# Editing a minibinder against 6-carboxy-5,6,7,8-tetrahydropterin synthase

The target is bacterial 6-carboxy-5,6,7,8-tetrahydropterin synthase; the sequence shown may be one domain of it.

Target sequence: MAAYRVVVEKDYLVFAAGHFITYGDQCEGLHGHNYRARVEVEGELDENSYVFDFVTLKRIMRRLVDEIDHKMLLPLDNPFLELREANGEVEVRYRDRRYVFPRDDVVLLPIPNTTAEMLATYLAGRLKAELAQHGKGNLTALAVEVEESFGQSAWYREPLKP

Starting binder sequence: GKEEEREYELRMGKLVFRARFREEDGEFEPDPELTFKGGVSMEQYREFIEKIERFYRENRDELSEKEREAFERAIRRLR

Modelled complex:
Amino acid sequence: MAAYRVVVEKDYLVFAAGHFITYGDQCEGLHGHNYRARVEVEGELDENSYVFDFVTLKRIMRRLVDEIDHKMLLPLDNPFLELREANGEVEVRYRDRRYVFPRDDVVLLPIPNTTAEMLATYLAGRLKAELAQHGKGNLTALAVEVEESFGQSAWYREPLKP
Amino acid sequence: GKEEEREYELRMGKLVFRARFREEDGEFEPDPELTFKGGVSMEQYREFIEKIERFYRENRDELSEKEREAFERAIRRLR
């Protein structure tokens, strides 16, 4: 099976983002974190004795992180929120609580809640799609860690072989 | 087809798009809105945007020039 793992952990893989999560029958107040992402890719060696090129991996991860940096993150698949897009704005409601953001400040994410676990899952899914475009048949797994504050992080790991 | 006000409503599952055009004003009032509650997938969300765009394309010859301009603005803001 896979014998090698490459890891990228860089200071620039940080995204400052605002969010709130729904929890039970409640919703957090608006707040944010300076999140950090770390990535691992596992596989066999290719014809050049690499699992995957570090330069390419760093470039991909930086782009993905930059897309959500300095944004308000909203979960598209949340069962408790109501969203309204009108006139270049996004309004989100939870019961009596209402927020309105410029559309350009918002990223709608295909996740049910903006927990560290689901942000890791999101980034992993995006990375998986990118890796597939590089035609790498030697990869066997990937993992993404999202740290929301010092010493508090979540991992998502997924096999890449059917 | 009567011209003083025209209302448009498109639906797909939980997703609803509403627009009301007033010919007298040459604009939608209130601003067109896309709403949903209780979560949707990204695929459903994108598919619905495409449905709105297709509706416009298929019907644009029946719209006034002012209405076409207003729809194009609204669609641009959804992207």

Nothing here was tested at the bench: the structures, and every verdict on binding, are a model's predictions.

## E33A, K37H and M42V

The first step combined the edits E33A, K37H and M42V, and predicted affinity was far lower than that of the reference, here the starting design. Glu33 and Lys37 sit on the binder's strand 3, Met42 on its helix 1. In the reference, Glu33 formed a salt bridge with the target's Arg84, Lys37 packed against the target's Glu82, and Met42 covered the target's Leu76 and Pro110. With the edits, the model found no placement it could trust, so there are no new contacts to read. Alanine cannot answer the charge of Arg84, which may have contributed, but three edits made together cannot be separated. The reference stayed as it was.

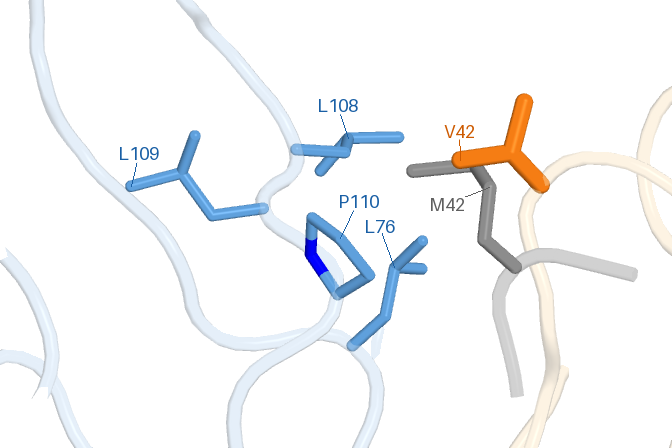
Close-up of M42V near the target's Leu76, Leu108, Leu109 and Pro110, with the old side chain in gray, the new one in orange and the target's residues in blue. Here and below, any dashes link polar atoms that lie close in one sampled model; the text goes by what most predictions agree on, which may be fewer bonds.

## E33L

The next step made a single edit at the same strand position, E33L, and computed binding went down by a large margin. Glu33 had paired its negative charge with the target's Arg84 and packed along it. Leucine is of similar size but carries no charge, and the model no longer settled on a reliable pose. A likely reason is that Arg84 lost its charged partner. Because this edit stood alone, the predicted drop belongs to position 33. The starting design remained the reference.

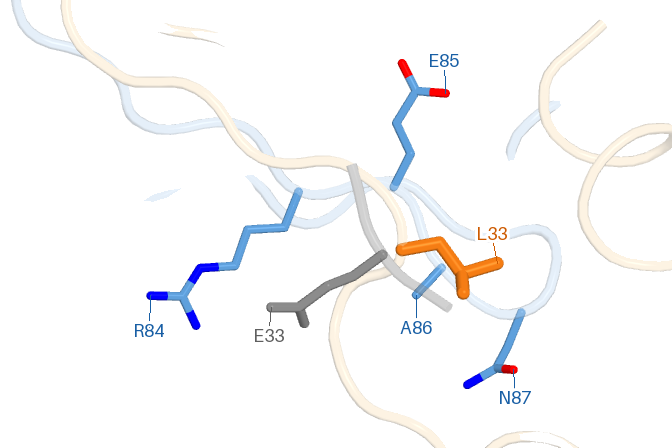
Close-up of E33L beside the target's Arg84, Glu85, Ala86 and Asn87.

## D31N, M42K and Y45L

This step joined three edits, D31N on strand 3 with M42K and Y45L on helix 1, and together they were predicted to diminish binding severely. In the reference, Asp31 hydrogen-bonded to the target's Asn87 and Met42 packed on Leu76 and Pro110. Tyr45 lay against the target's Leu76, Glu85 and Leu108 and also hydrogen-bonded to Glu85. No dependable arrangement came out for the edited binder. Lysine would bring a charge to the greasy patch that Met42 had covered, and leucine has no hydroxyl to replace tyrosine's, so either could plausibly hurt. The step does not show which edit mattered most, and the reference was unchanged.

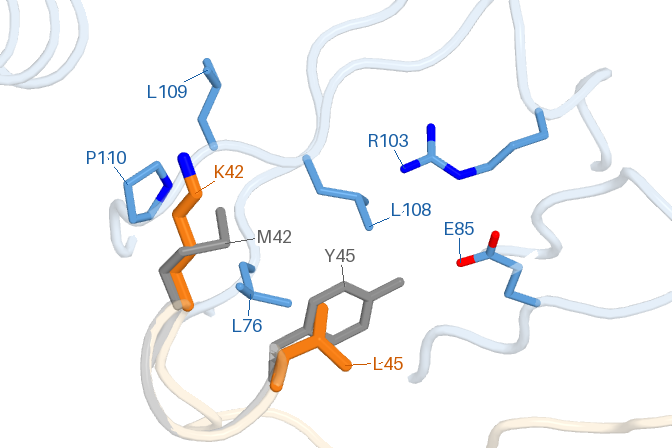
Close-up of M42K and Y45L near the target's Leu76, Glu85, Arg103, Leu108, Leu109 and Pro110.

## F36I

With the edit F36I, in the middle of strand 3, predicted affinity was much higher. Phe36 had packed on the target's Leu76 and Leu83 while its backbone hydrogen-bonded with the backbone of Leu83. Ile36 kept that backbone pairing and the packing on Leu83 but gave up Leu76. Nearby, Glu33 now also packed on the target's Ala86, and Thr35 took over from Lys37 in packing on Glu82. One inference is that a compact, branched aliphatic side chain fits this strand better than a bulky ring. The edit was carried forward, so the reference now had Ile36.

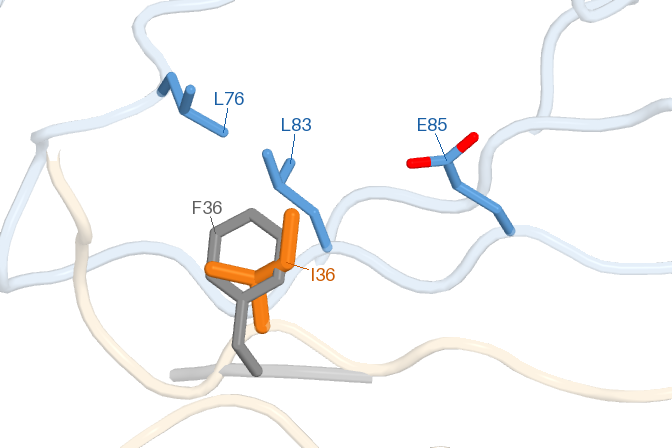
Close-up of F36I with the target's Leu76, Leu83 and Glu85.

## I36K

The same position was changed again, this time with the edit I36K, and computed binding went down clearly. The modelled lysine was far from idle: it hydrogen-bonded to the backbone of the target's Leu76, Asn78 and Leu81, packed on Leu76 and Leu83, and kept the backbone pairing with Leu83. Elsewhere, though, Glu33 lost its packing on Ala86, Gly38 its backbone bond with Leu81, and Tyr45 its packing on Glu85. Placing a charged side chain where an oily one had met Leu83 probably carried a cost that the new hydrogen bonds did not repay. Ile36 stayed in the reference.

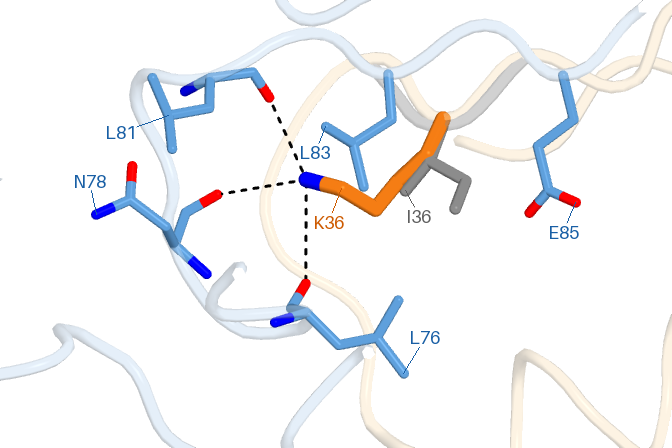
Close-up of I36K among the target's Leu76, Asn78, Leu81, Leu83 and Glu85.

## G38Y

The edit G38Y, in the loop that follows strand 3, left predicted affinity essentially unchanged. Gly38 had offered only its backbone, hydrogen-bonded with the backbone of the target's Leu81. Tyr38 kept that bond and spread its ring over the target's Pro79, Phe80, Leu81 and Glu82. Such a gain in contact might be expected to help, and the contacts do not explain why it did not. The edit was not adopted.

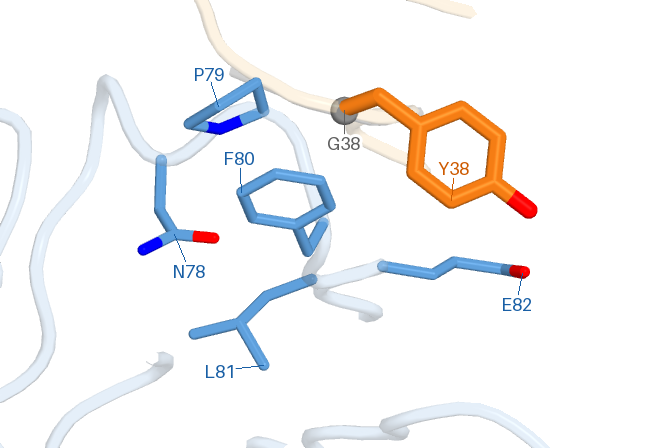
Close-up of G38Y with the target's Asn78, Pro79, Phe80, Leu81 and Glu82.

## Y45Q

Here a single edit on helix 1, Y45Q, was predicted to diminish binding drastically. Tyr45 had packed on the target's Leu76, Glu85 and Leu108 and hydrogen-bonded to Glu85. For the glutamine version the model produced no pose worth trusting. Glutamine can still hydrogen-bond but has no aromatic ring, which suggests that the ring's packing matters here and not polarity alone. Tyr45 was retained.

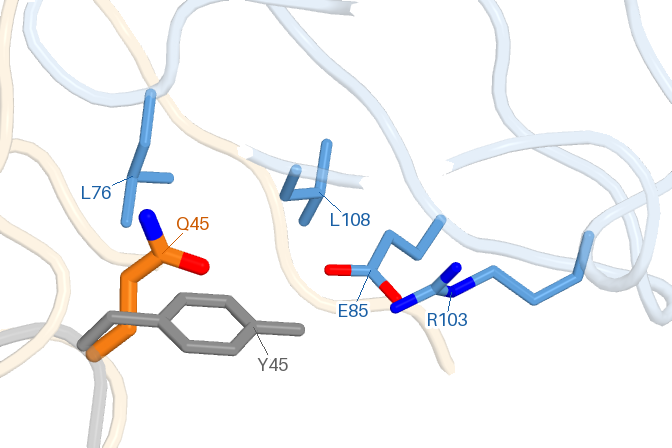
Close-up of Y45Q, laid onto the earlier design's pose, near the target's Leu76, Glu85, Arg103 and Leu108.

## R77K

The edit R77K, on the binder's helix 2, made no real difference to computed binding. The binder's Arg77 had packed on the target's Asn87, while Lys77 made no lasting contact. Both side chains are long and positively charged, and the lost packing seems to have counted for little. The reference kept its arginine.

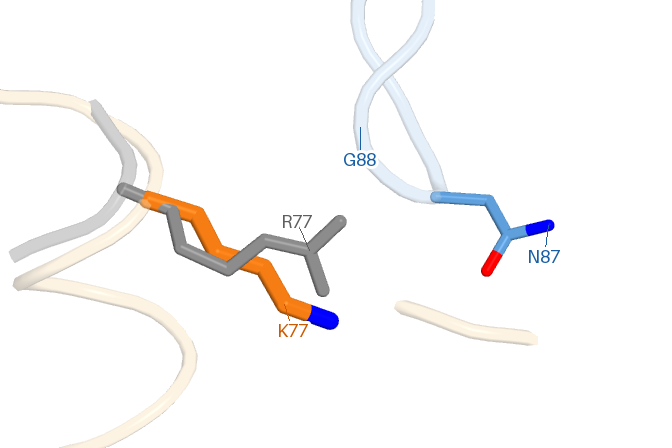
Close-up of R77K near the target's Asn87 and Gly88.

## D31N

The edit D31N, seen earlier in company, was now made alone, and predicted affinity was lower, though not drastically so. Asp31 had packed on the target's Asn87 and hydrogen-bonded to its backbone. Asn31 still packed on Asn87 and still hydrogen-bonded to it, and the binder's Leu78 began packing on the target's Glu85. With so much contact preserved, the loss of the negative charge is the most obvious suspect. Asp31 stayed in place.

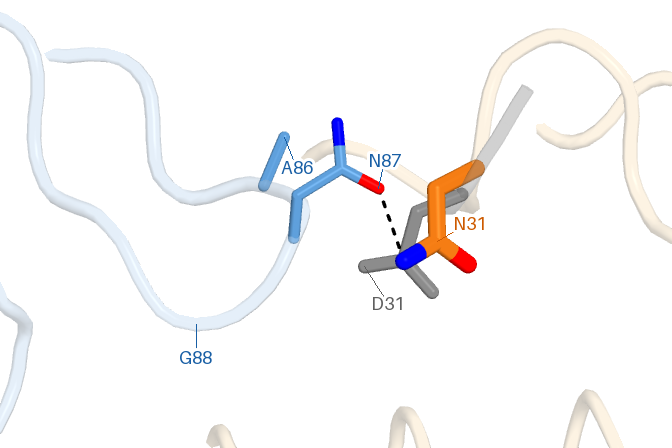
Close-up of D31N with the target's Ala86, Asn87 and Gly88.

## P32T, L34N and I36L

Three edits along strand 3, P32T, L34N and I36L, were made in one step, and computed binding went down heavily. Pro32 had only grazed the target's Glu85 and Ala86. Leu34 paired backbone to backbone with Glu85 and packed on it, and Ile36 did the same with Leu83. The model offered no credible pose for the trio. Asparagine is polar where leucine had been greasy, which may have hurt, but the step cannot divide the blame. None of the edits was kept.

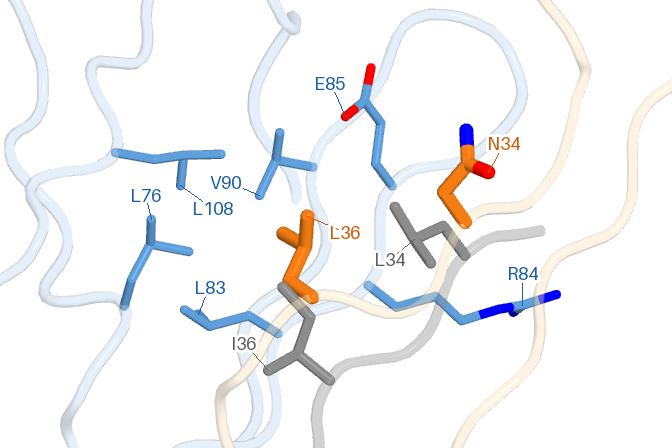
Close-up of L34N and I36L near the target's Leu76, Leu83, Arg84, Glu85, Val90 and Leu108.

## S41K

With the edit S41K, in the loop just before helix 1, predicted affinity held steady. Ser41 had made only slight contact with the target's Leu76 and Asp77. Lys41 packed on Asp77 and formed a salt bridge with it, a sensible match of opposite charges. The model gave this new pair no credit, and the contacts alone do not say why. The serine remained.

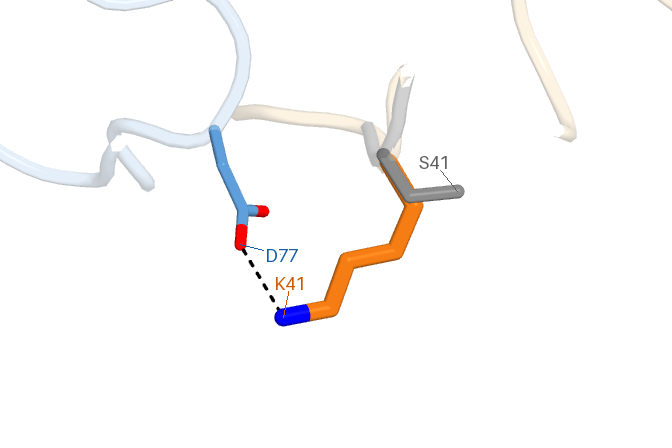
Close-up of S41K and the target's Asp77.

## G39D

The loop edit G39D was predicted to weaken binding greatly. Gly39 had paired its backbone with that of the target's Asn78, and after the edit no trustworthy pose remained. Aspartate adds both bulk and negative charge close to the target's Asp77, and either might be unwelcome. The glycine was kept.

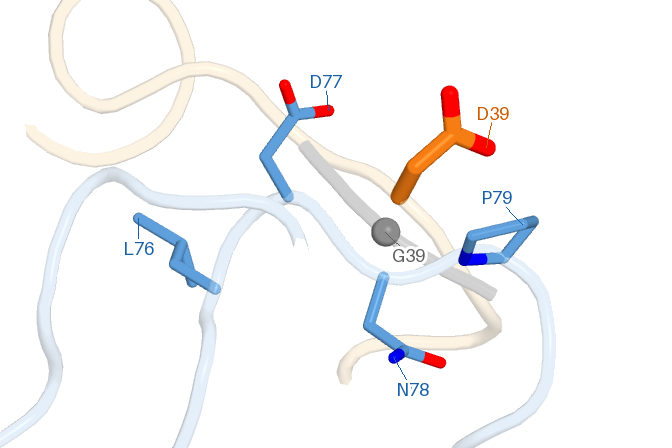
Close-up of G39D near the target's Leu76, Asp77, Asn78 and Pro79.

## I36M, G39N and V40Y

This step combined the edits I36M on strand 3 with G39N and V40Y in the loop after it, and predicted affinity was far lower. In the reference, Ile36 packed on the target's Leu83 and paired with its backbone, Gly39 paired with the backbone of Asn78, and Val40 packed on Leu76 while its backbone bonded with those of Leu76 and Asp77. The model could not place the edited version with confidence. All three side chains grew longer or larger, so crowding is possible, but no single edit can be held responsible. The reference did not change.

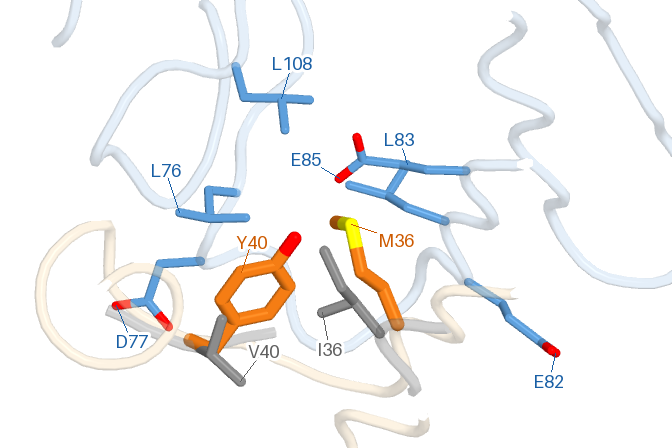
Close-up of I36M and V40Y, laid onto the earlier design's pose, with the target's Leu76, Asp77, Glu82, Leu83, Glu85 and Leu108.

## D31F

The edit D31F brought an aromatic ring to the start of the contact strand, and computed binding went down plainly. Phe31 still packed on the target's Asn87 but lost the hydrogen bond that Asp31 had made to its backbone. The binder's Arg77 picked up packing on the target's Gly88. As with asparagine, the negative charge was gone, which may be the common thread. Asp31 was kept.

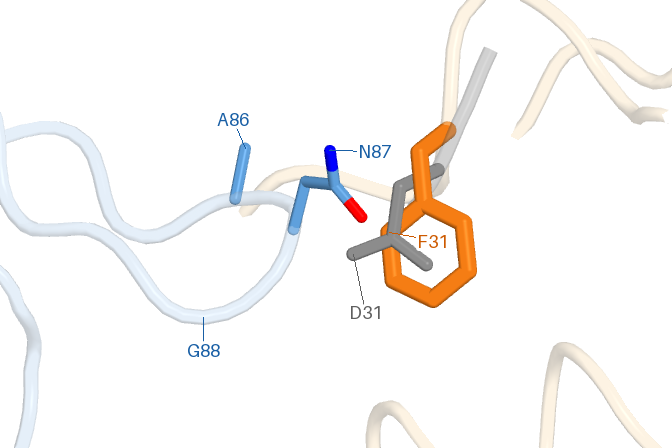
Close-up of D31F with the target's Ala86, Asn87 and Gly88.

## G39K

The edit G39K gave the loop a long positive side chain, and it was predicted to diminish binding strongly. Lys39 packed on the target's Asp77 and Pro79 and preserved the backbone pairing with Asn78. Leu78 of the binder gained packing on Glu85, while Asp31 lost its hydrogen bond to the backbone of Asn87. These contacts do not account for so large a drop. Since aspartate also fared badly here, the trouble may be having any side chain at all, whatever its charge. Gly39 stayed.

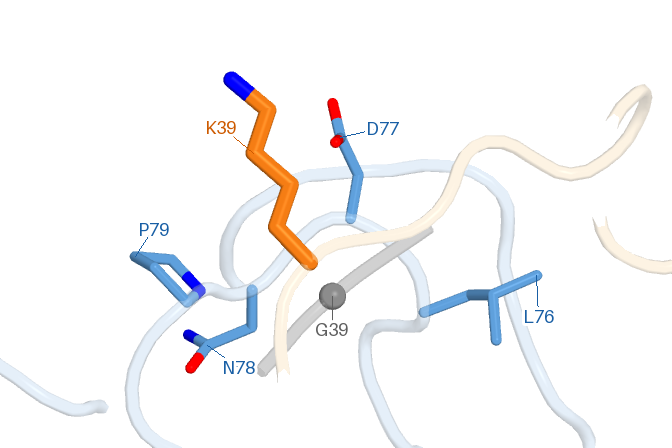
Close-up of G39K among the target's Leu76, Asp77, Asn78 and Pro79.

## P30N, P32V and T35I

This step made three edits on strand 3, P30N, P32V and T35I, and together they were predicted to boost binding by a clear margin. Position 30 had no steady contact with the target before or after. Position 32 touched Glu85 and Ala86 only lightly, with Asn87 added for Val32, and Ile35 packed on Glu82 as Thr35 had. The larger shifts lay elsewhere: Asp31 exchanged its contacts with Asn87 for a salt bridge with Arg84, Glu33 stopped packing on Ala86, and the binder's Arg77 and Leu78 packed on the target's Gly88 and Glu85. Prolines often disrupt strands, so removing two may have helped, but the edits were never separated. All three were carried forward.

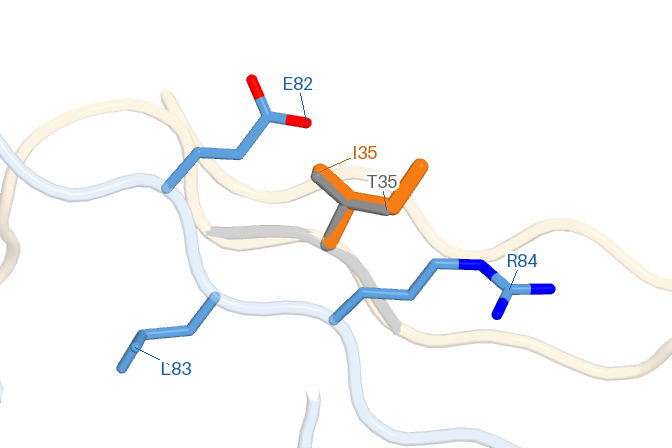
Close-up of T35I with the target's Glu82, Leu83 and Arg84.

## The final design

The reference at this point, carrying F36I, P30N, P32V and T35I, was the best design overall, with predicted affinity far higher than the starting binder's.

Final binder sequence: GKEEEREYELRMGKLVFRARFREEDGEFENDVELIIKGGVSMEQYREFIEKIERFYRENRDELSEKEREAFERAIRRLR

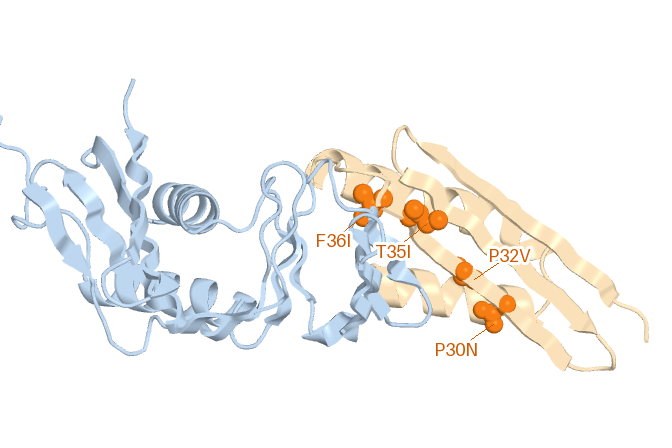
The whole final complex, with the target in pale blue, the binder in pale orange and the side chains that differ from the start as orange spheres.

## What this target wants from a binder

The predictions favor a strand that pairs, backbone to backbone, with the target's Leu83 and Glu85, flanked by acids and backed by a helix. Position 33 calls for a negative charge facing Arg84: leucine alone cost a great deal. Position 31 also favors aspartate, since asparagine and phenylalanine each lowered predicted affinity. At position 36, isoleucine surpassed both phenylalanine and lysine; leucine and methionine appeared only in failed combinations, so they remain unresolved.

On helix 1, position 45 favors tyrosine, which packs on Leu76, Glu85 and Leu108 and hydrogen-bonds to Glu85. Met42 covers Leu76 and Pro110, but its replacements were never tried alone; the same caution applies to Leu34 and Val40. Position 39 is best left as glycine, because aspartate and lysine each brought a large predicted loss.

Positions 38, 41 and 77 look tolerant, and new contacts there brought no predicted gain. Asn30, Val32 and Ile35 are favored as a set, with their separate shares unknown. Above all, the predictions advise against removing the acid at 33, the ring at 45 or the glycine at 39, and against judging an edit by its added contacts alone.